The target is GrpE from a bacterium of the candidate phyla, a member of the protein family that serves as nucleotide exchange factor for the chaperone DnaK.

Target sequence: MKTKKATDETKKAKQLEDQLKRALADYHNLEKRIEEERKLLTALSSAIVVEKFLPVLDNLQNAQKHLKDEGLEIVIKQFRDILATERVEEVEAEGAQFDPNLHEATGVEQGENDNLVVRVVRKGYKINDKVLRPAQVVVSRKSVDQKAAAKGPLRSEASEPRSDDEREEKAAAFGEPRH

The site is a long, mostly helical surface running from target R38 to E86. It offers nonpolar side chains such as V49, F53, V56, L60, L67, L72, F79 and I82, along with the charges of R38, D69 and E86. The binder is a 67-residue minibinder that lays two helices along this surface.

Starting binder sequence: SPMNERVIRIVREAIKEAEDAIEYLLEHIEEYPEYQDLVNRLTALATGLRKALAILERRLAEERAAQ

Structure prediction before any mutation:
């Protein structure tokens, strides 16, 4: 060894070089993370904007139920294709088990099953695992005490809240005992 | 029908909102080039809604003429 001072300076220079290399690597990793987060935020912003127009799709579909116009059907399909391009999917609802993360119950019907979705009042939509809008549904309930269940011979169950979708009158008023 | 008139108003408002949003995004496109995909999607939506509006207005006019 020539001198202890020269050896110490060589070690110090090596340490500074290693620190610089580590800092540059950390900077590049941070840049990469920022870019990935920006891409994610852009995708979420597109879905949020598309969500604003879901009520318009609802109204077009409801109008189409009685207009049955071939041109309007093409536009509705184009709207649905835009949703598919954005990875927006319709929430599975009719015939499924009620799930409060996916569904919003707007009415109850008496039936043979508990918590079964029997009718969709308004379609729900999700992107990946995130629910943009829950489906509004009518669920079945096996039975309730006579005070909640059937009406007497004069009356059906109470109706659900109104929507643009077709509705059935439900017999969900106070009722007779089962016995 | 009153339901068709309501749908027409909703579609007109939605078109205006989409076009206003496009204008805003384009004013900032040089700063945020990633807005281009959103502009493209909103333009497609607005185009489709204008086609729907034309159909709805035609059907309303036909309904009134048949009265």
């Amino acid at each position: 060894m020539k001198t202890k001072k020269a050896t110490d300076e060589t070690k110090k220079a090596k340490q500074l070089e290693d620190q610089l290399k580590r800092a540059l690597a950390d900077y590049h990793n941070l840049e990469k993370r920022i870019e990935e987060e920006r891409k994610l935020l852009t995708a979420l912003s597109s879905a949020i904007v598309v969500e604003k127009f879901l009520p318009v799709l609802d109204n077009l579909q409801n109008a189409q139920k009685h207009l049955k116009d071939e041109g309007l059907e093409i536009v509705i399909k184009q709207f649905r294709d835009i949703l598919a391009t954005e990875r927006v999917e319709e929430v599975e609802a009719e015939g499924a088990q009620f799930d409060p993360n996916l569904h919003e119950a707007t009415g109850v019907e008496q039936g043979e099953n508990d918590n079964l979705v029997v009718r969709v009042v308004r379609k729900g939509y999700k992107i990946n695992d995130k629910v943009l809008r829950p489906a509004q549904v009518v669920v079945s309930r096996k039975s309730v005490d006579q005070k909640a269940a059937a009406k007497g011979p004069l009356r059906s169950e109470a109706s659900e809240p109104r929507s643009d979708d077709e509705r059935e009158e439900k017999a969900a008023a106070f009722g007779e005992p089962r016995h | 029908s009153p339901m068709n008139e309501r749908v027409i108003r909703i579609v007109r408002e939605a078109i205006k909102e989409a076009e206003d949003a496009i204008e805003y995004l384009l004013e900032h496109i040089e700063e945020y080039p990633e807005y281009q995909d959103l502009v493209n999607r909103l333009t497609a939506l607005a185009t489709g809604l204008r086609k729907a509006l034309a159909i709805l207005e035609r059907r309303l006019a036909e309904e009134r003429a048949a009265q």

All structures and binding outcomes described here are computed predictions, not measurements. Each mutant is made from, and compared with, the incumbent, meaning the best design so far. Every change is in the binder.

## Mutant 1: N4I

N4I brings a large improvement in predicted affinity over the starting design. The asparagine, in binder helix 1, only grazes target L67, whereas isoleucine packs against it. A nonpolar side chain probably suits this leucine better than an amide, which is costly to withdraw from water. N4I is carried forward.

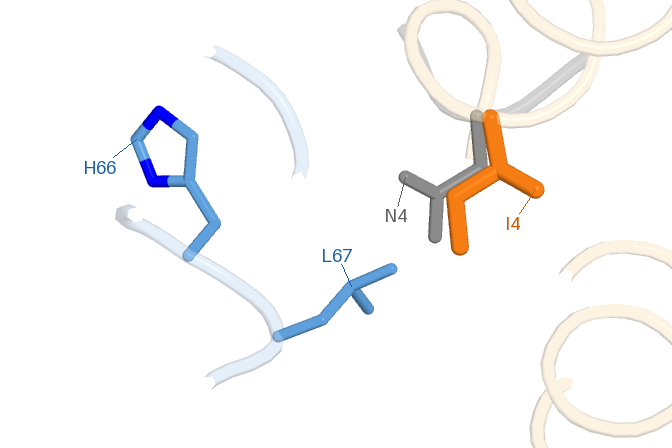
N4I beside target H66 and L67, with the old side chain in gray, the new one in orange and target residues in blue. In every panel, a dashed line is a polar contact in that particular model; the text follows the consensus of the predictions, so the two can differ.

## Mutant 2: E17A

In terms of binding the target, E17A is predicted to make the binder far inferior to the incumbent. The helix 1 glutamate forms a salt bridge with target K52, which alanine cannot supply. That loss may contribute, but the mutant cannot be placed reliably on the target, so the cause is uncertain. E17 stays.

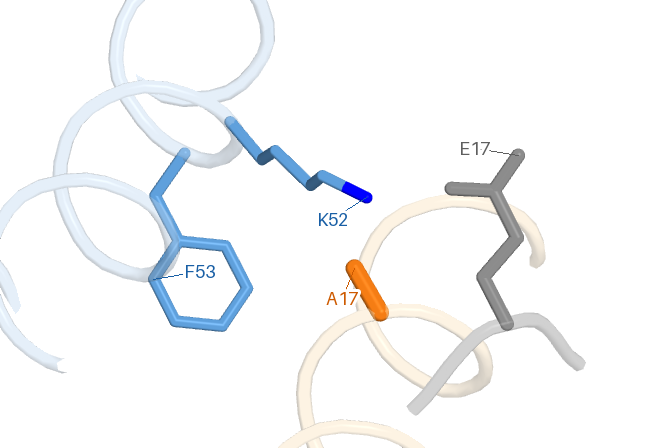
E17A with target K52 and F53.

## Mutant 3: L56M

The modelled grip of the L56M mutant on the target loosens greatly. The leucine, in helix 2, lightly brushes target L60, L67 and L72, while methionine brushes only L67. Such marginal contacts do not explain so large a decline. The change is discarded.

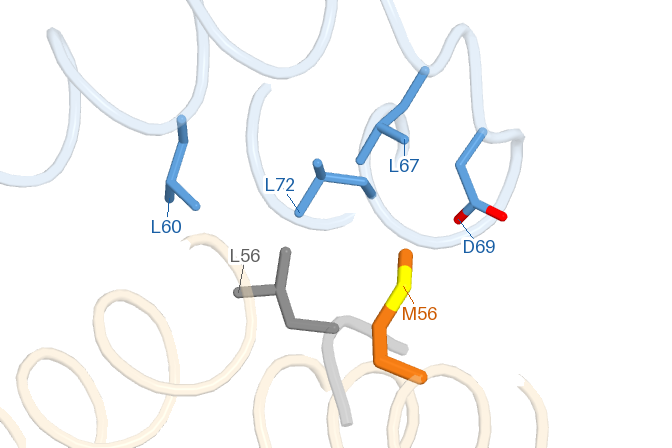
L56M near target L60, L67, D69 and L72.

## Mutant 4: D37H

D37H registers as a predicted affinity gain over the incumbent. Neither aspartate nor histidine at this helix 2 position holds a steady contact with the target in this comparison. Nearby, binder L38 gains packing against target S45, while binder E34 loses its salt bridge to target R38. These mixed shifts leave the gain unexplained. D37H joins N4I in the incumbent.

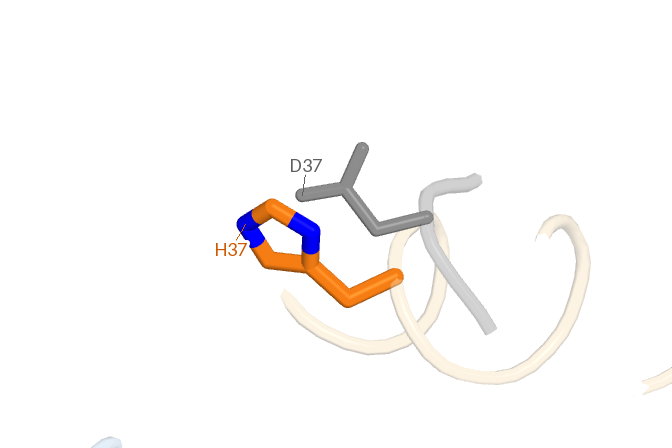
D37H, with no target residue close enough to be drawn.

## Mutant 5: R41L and L42H

Together, R41L and L42H improve on the incumbent's computed affinity. Both lie in helix 2. Binder R41 packs against target E86 and forms a salt bridge with it; leucine gives up the bridge, keeps the packing and also reaches target S46 and V49. At binder position 42, leucine meets target V49 and F53, but histidine meets only V49.

Elsewhere, binder E34 regains its bridge to target R38, binder L49 meets target F79, and binder A52 meets target L60, while binder A14 and A18 lose target F53. The added nonpolar packing may outweigh the losses, although this mutant alone cannot divide the credit. Both changes are carried forward.

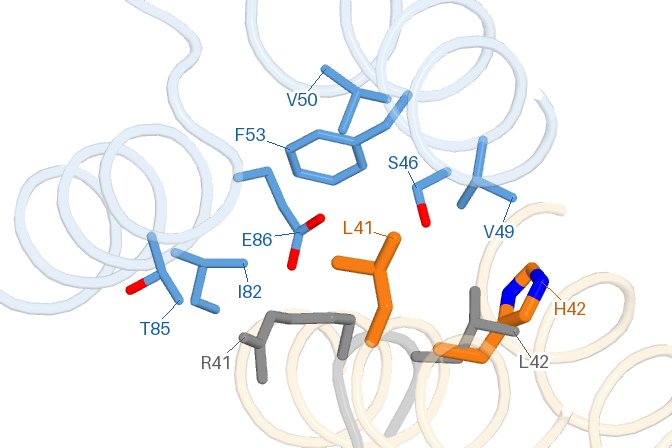
R41L and L42H with target residues including S46, V49, F53 and E86.

## Mutant 6: E34D and L45F

For binding the target, E34D with L45F is expected to leave the binder on par with the incumbent. The shorter aspartate keeps the salt bridge to target R38 but no longer packs against it. In the middle of helix 2, phenylalanine retains leucine's contacts with target F53, F79 and I82 and adds V49 and V50. Wider contact brings no net advantage in this pairing, and neither change is kept.

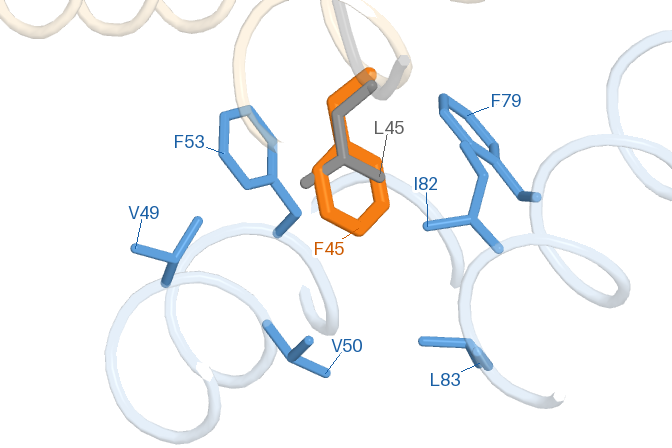
L45F among target V49, V50, F53, F79, I82 and L83.

## Mutant 7: E34R and H42Y

With E34R and H42Y, the predicted grip neither tightens nor loosens. Arginine loses the glutamate's packing and salt bridge with target R38, as is reasonable for two like charges. Tyrosine keeps the histidine's contact with target V49 and extends to F53. The effects may cancel, or both may be small. The incumbent stands.

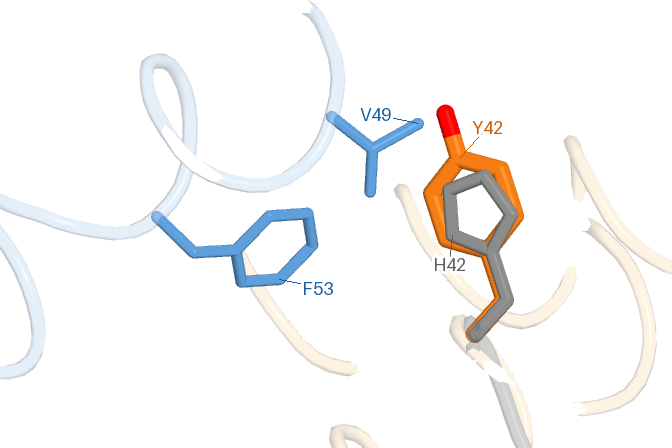
H42Y with target V49 and F53.

## Mutant 8: E34S and L38P

E34S with L38P registers as neutral for computed affinity. Serine lets go of target R38, and proline trades the leucine's contacts with target S45 and S46 for L44. Binder Y24 now meets target K39, and binder L25 meets target A43 and L44. Proline, which lacks a backbone amide hydrogen, may reshape the early part of helix 2 and encourage a different but comparable fit. Neither change is retained.

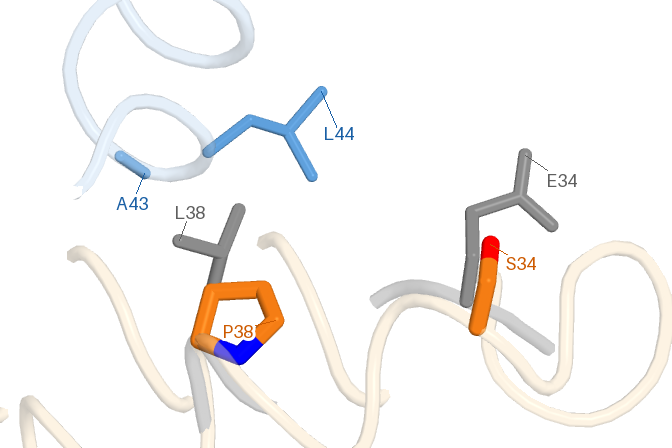
L38P and E34S with target A43 and L44, the old binder laid onto the new pose.

## Mutant 9: V7W

V7W makes no appreciable departure from the incumbent's predicted affinity. The helix 1 valine only skims target N59, L60 and A63, while the much larger tryptophan rests against target A63, H66 and L67. Binder M3 meanwhile loses target A63, so the ring may partly replace existing packing. V7 stays.

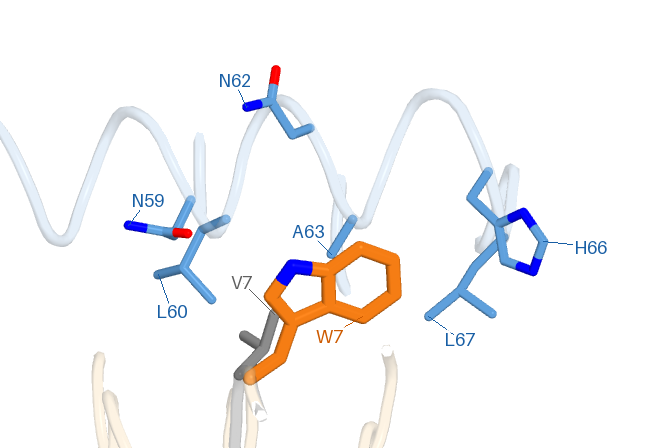
V7W with target residues including A63, H66 and L67.

## Mutant 10: H37E

As a partner for the target, the H37E mutant is predicted to be about equal to the incumbent. In the incumbent, binder H37 now makes a hydrogen bond to target E86, whereas glutamate has no steady contact. That bond therefore seems dispensable, and removal of negative charge is unlikely to explain the earlier gain from D37H. H37 remains.

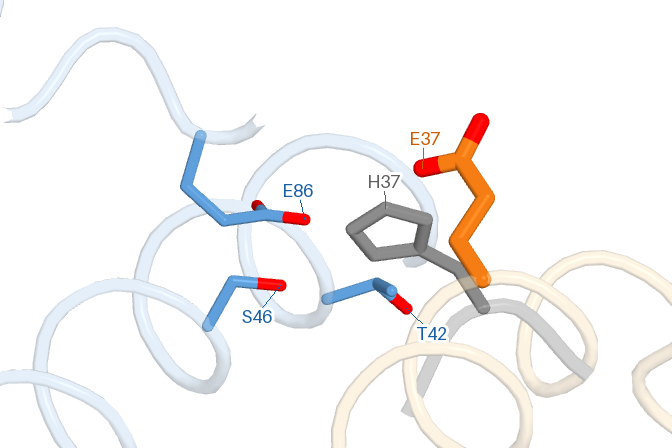
H37E near target T42, S46 and E86.

## Mutant 11: L56E

The computed grip of the L56E mutant is essentially unchanged. Glutamate grazes target L67 and L72, as leucine does, and loses the faint contact with target L60. Since even a charged residue is tolerated, the poor result for methionine on an earlier incumbent probably does not reflect a need for leucine's nonpolar packing. The change is not adopted.

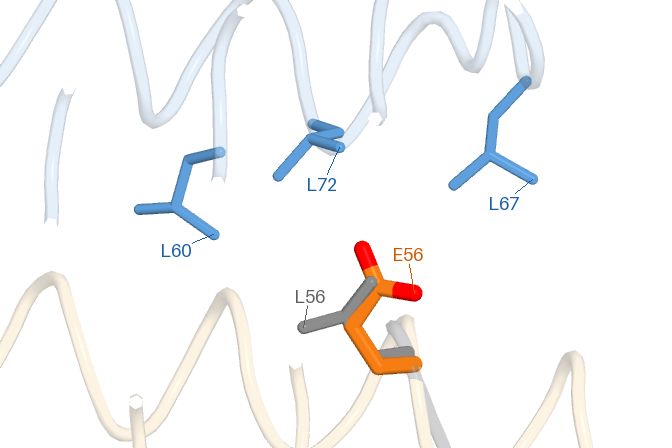
L56E beside target L60, L67 and L72.

## Mutant 12: H42L

H42L comes out as having little effect on predicted affinity. Restoring the starting leucine keeps the contact with target V49 and recovers F53, which binder A14 also meets again. Because the two residues serve about equally well, the gain in mutant 5 most likely comes from R41L. The incumbent keeps H42.

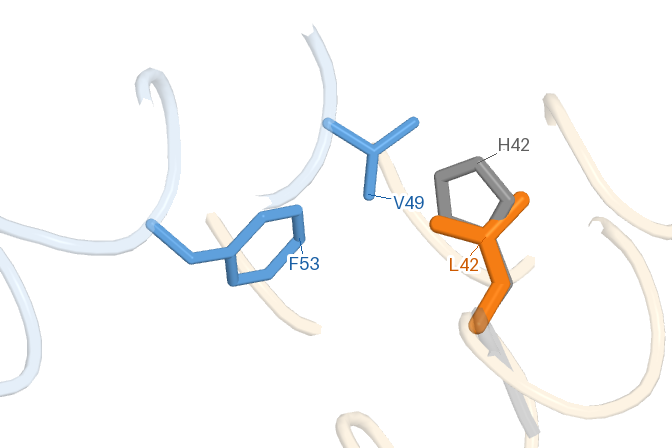
H42L with target V49 and F53.

## Mutant 13: E63V

E63V leaves modelled affinity level with the incumbent's. Neither side chain, late in helix 2, engages the target steadily, which plausibly explains the indifference. Contacts shift elsewhere, with binder V7 meeting target N59 and binder L49 meeting target V56, but to no net benefit. E63 stays.

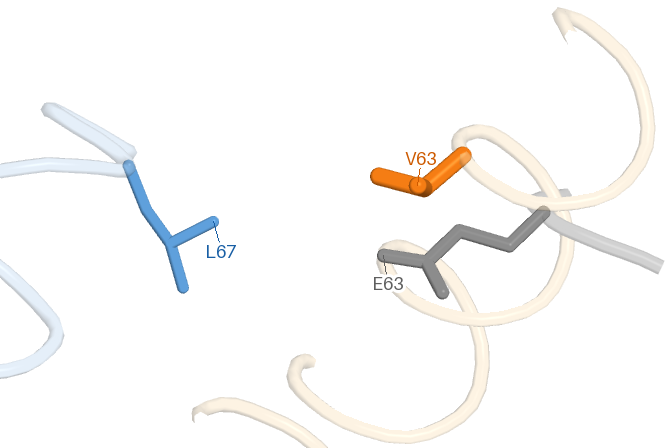
E63V with target L67.

## Mutant 14: I55V and L56A

In binding the target, the mutant carrying I55V and L56A is expected to roughly match the incumbent. Binder I55 lies against target G71 and L72, whereas valine lies against target D69 and G71. Alanine gives up the leucine's light contacts altogether. This stretch of helix 2 appears to tolerate smaller side chains, but neither change is kept.

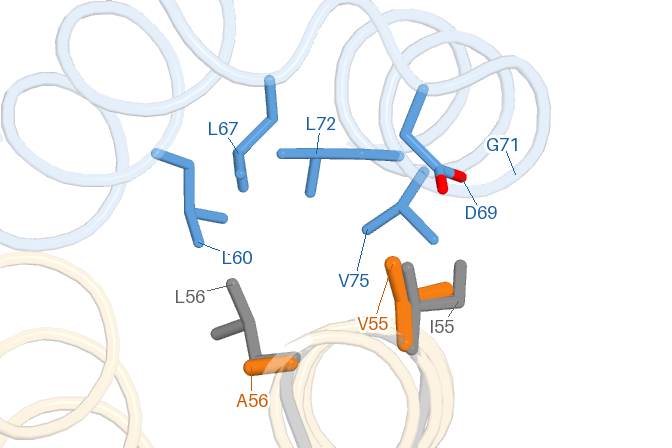
I55V and L56A with target residues including L67, D69, G71 and L72.

## Mutant 15: M3R

The predicted grip of the M3R mutant is neither firmer nor weaker. Methionine, early in helix 1, contacts target A63 and H66. Arginine keeps only H66, perhaps because its long side chain can replace part of that packing. The incumbent is unchanged.

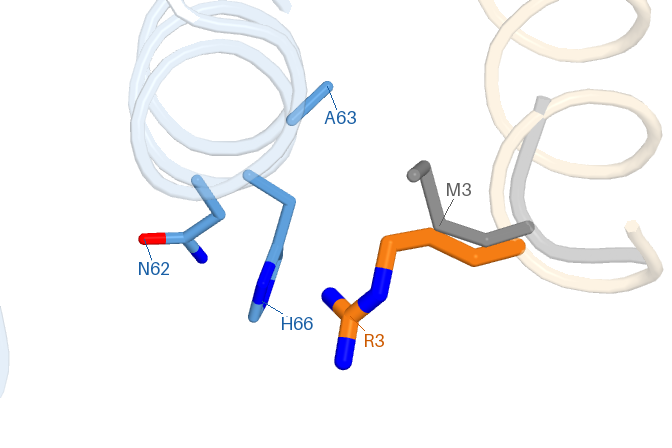
M3R with target N62, A63 and H66.

## What the target wants

The best design overall is mutant 5, which carries N4I, D37H, R41L and L42H. Its predicted binding is far better than that of the start, and its interface is modelled with confidence.

Final binder sequence: SPMIERVIRIVREAIKEAEDAIEYLLEHIEEYPEYQHLVNLHTALATGLRKALAILERRLAEERAAQ

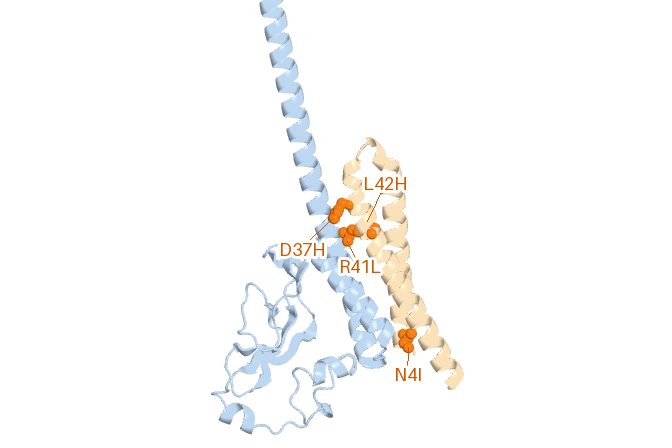
The whole final complex, with the target in pale blue, the binder in pale orange and side chains that differ from the start as orange spheres.

The predictions favor nonpolar side chains along both binder helices, most clearly isoleucine at position 4, against target L67, and leucine at 41, against target S46, V49 and E86. Between these points, binder I10, V11, A14 and A52 cover target V56 and L60, while binder L45 and L49 cover target F53 and F79. At the ends, binder R58 and R59 pair with target D69, and binder E34 with target R38. The arginines are untested, and E34 appears replaceable in the combinations tried.

Binder positions 3, 7, 42 and 63 accept quite different side chains, and position 37 favors histidine over aspartate, with glutamate about as good as histidine. Larger aromatic rings at 7, 42 or 45 widen contact without improving the mutants that carry them. The changes to avoid, on these predictions, are alanine in place of glutamate at 17 and methionine at 56.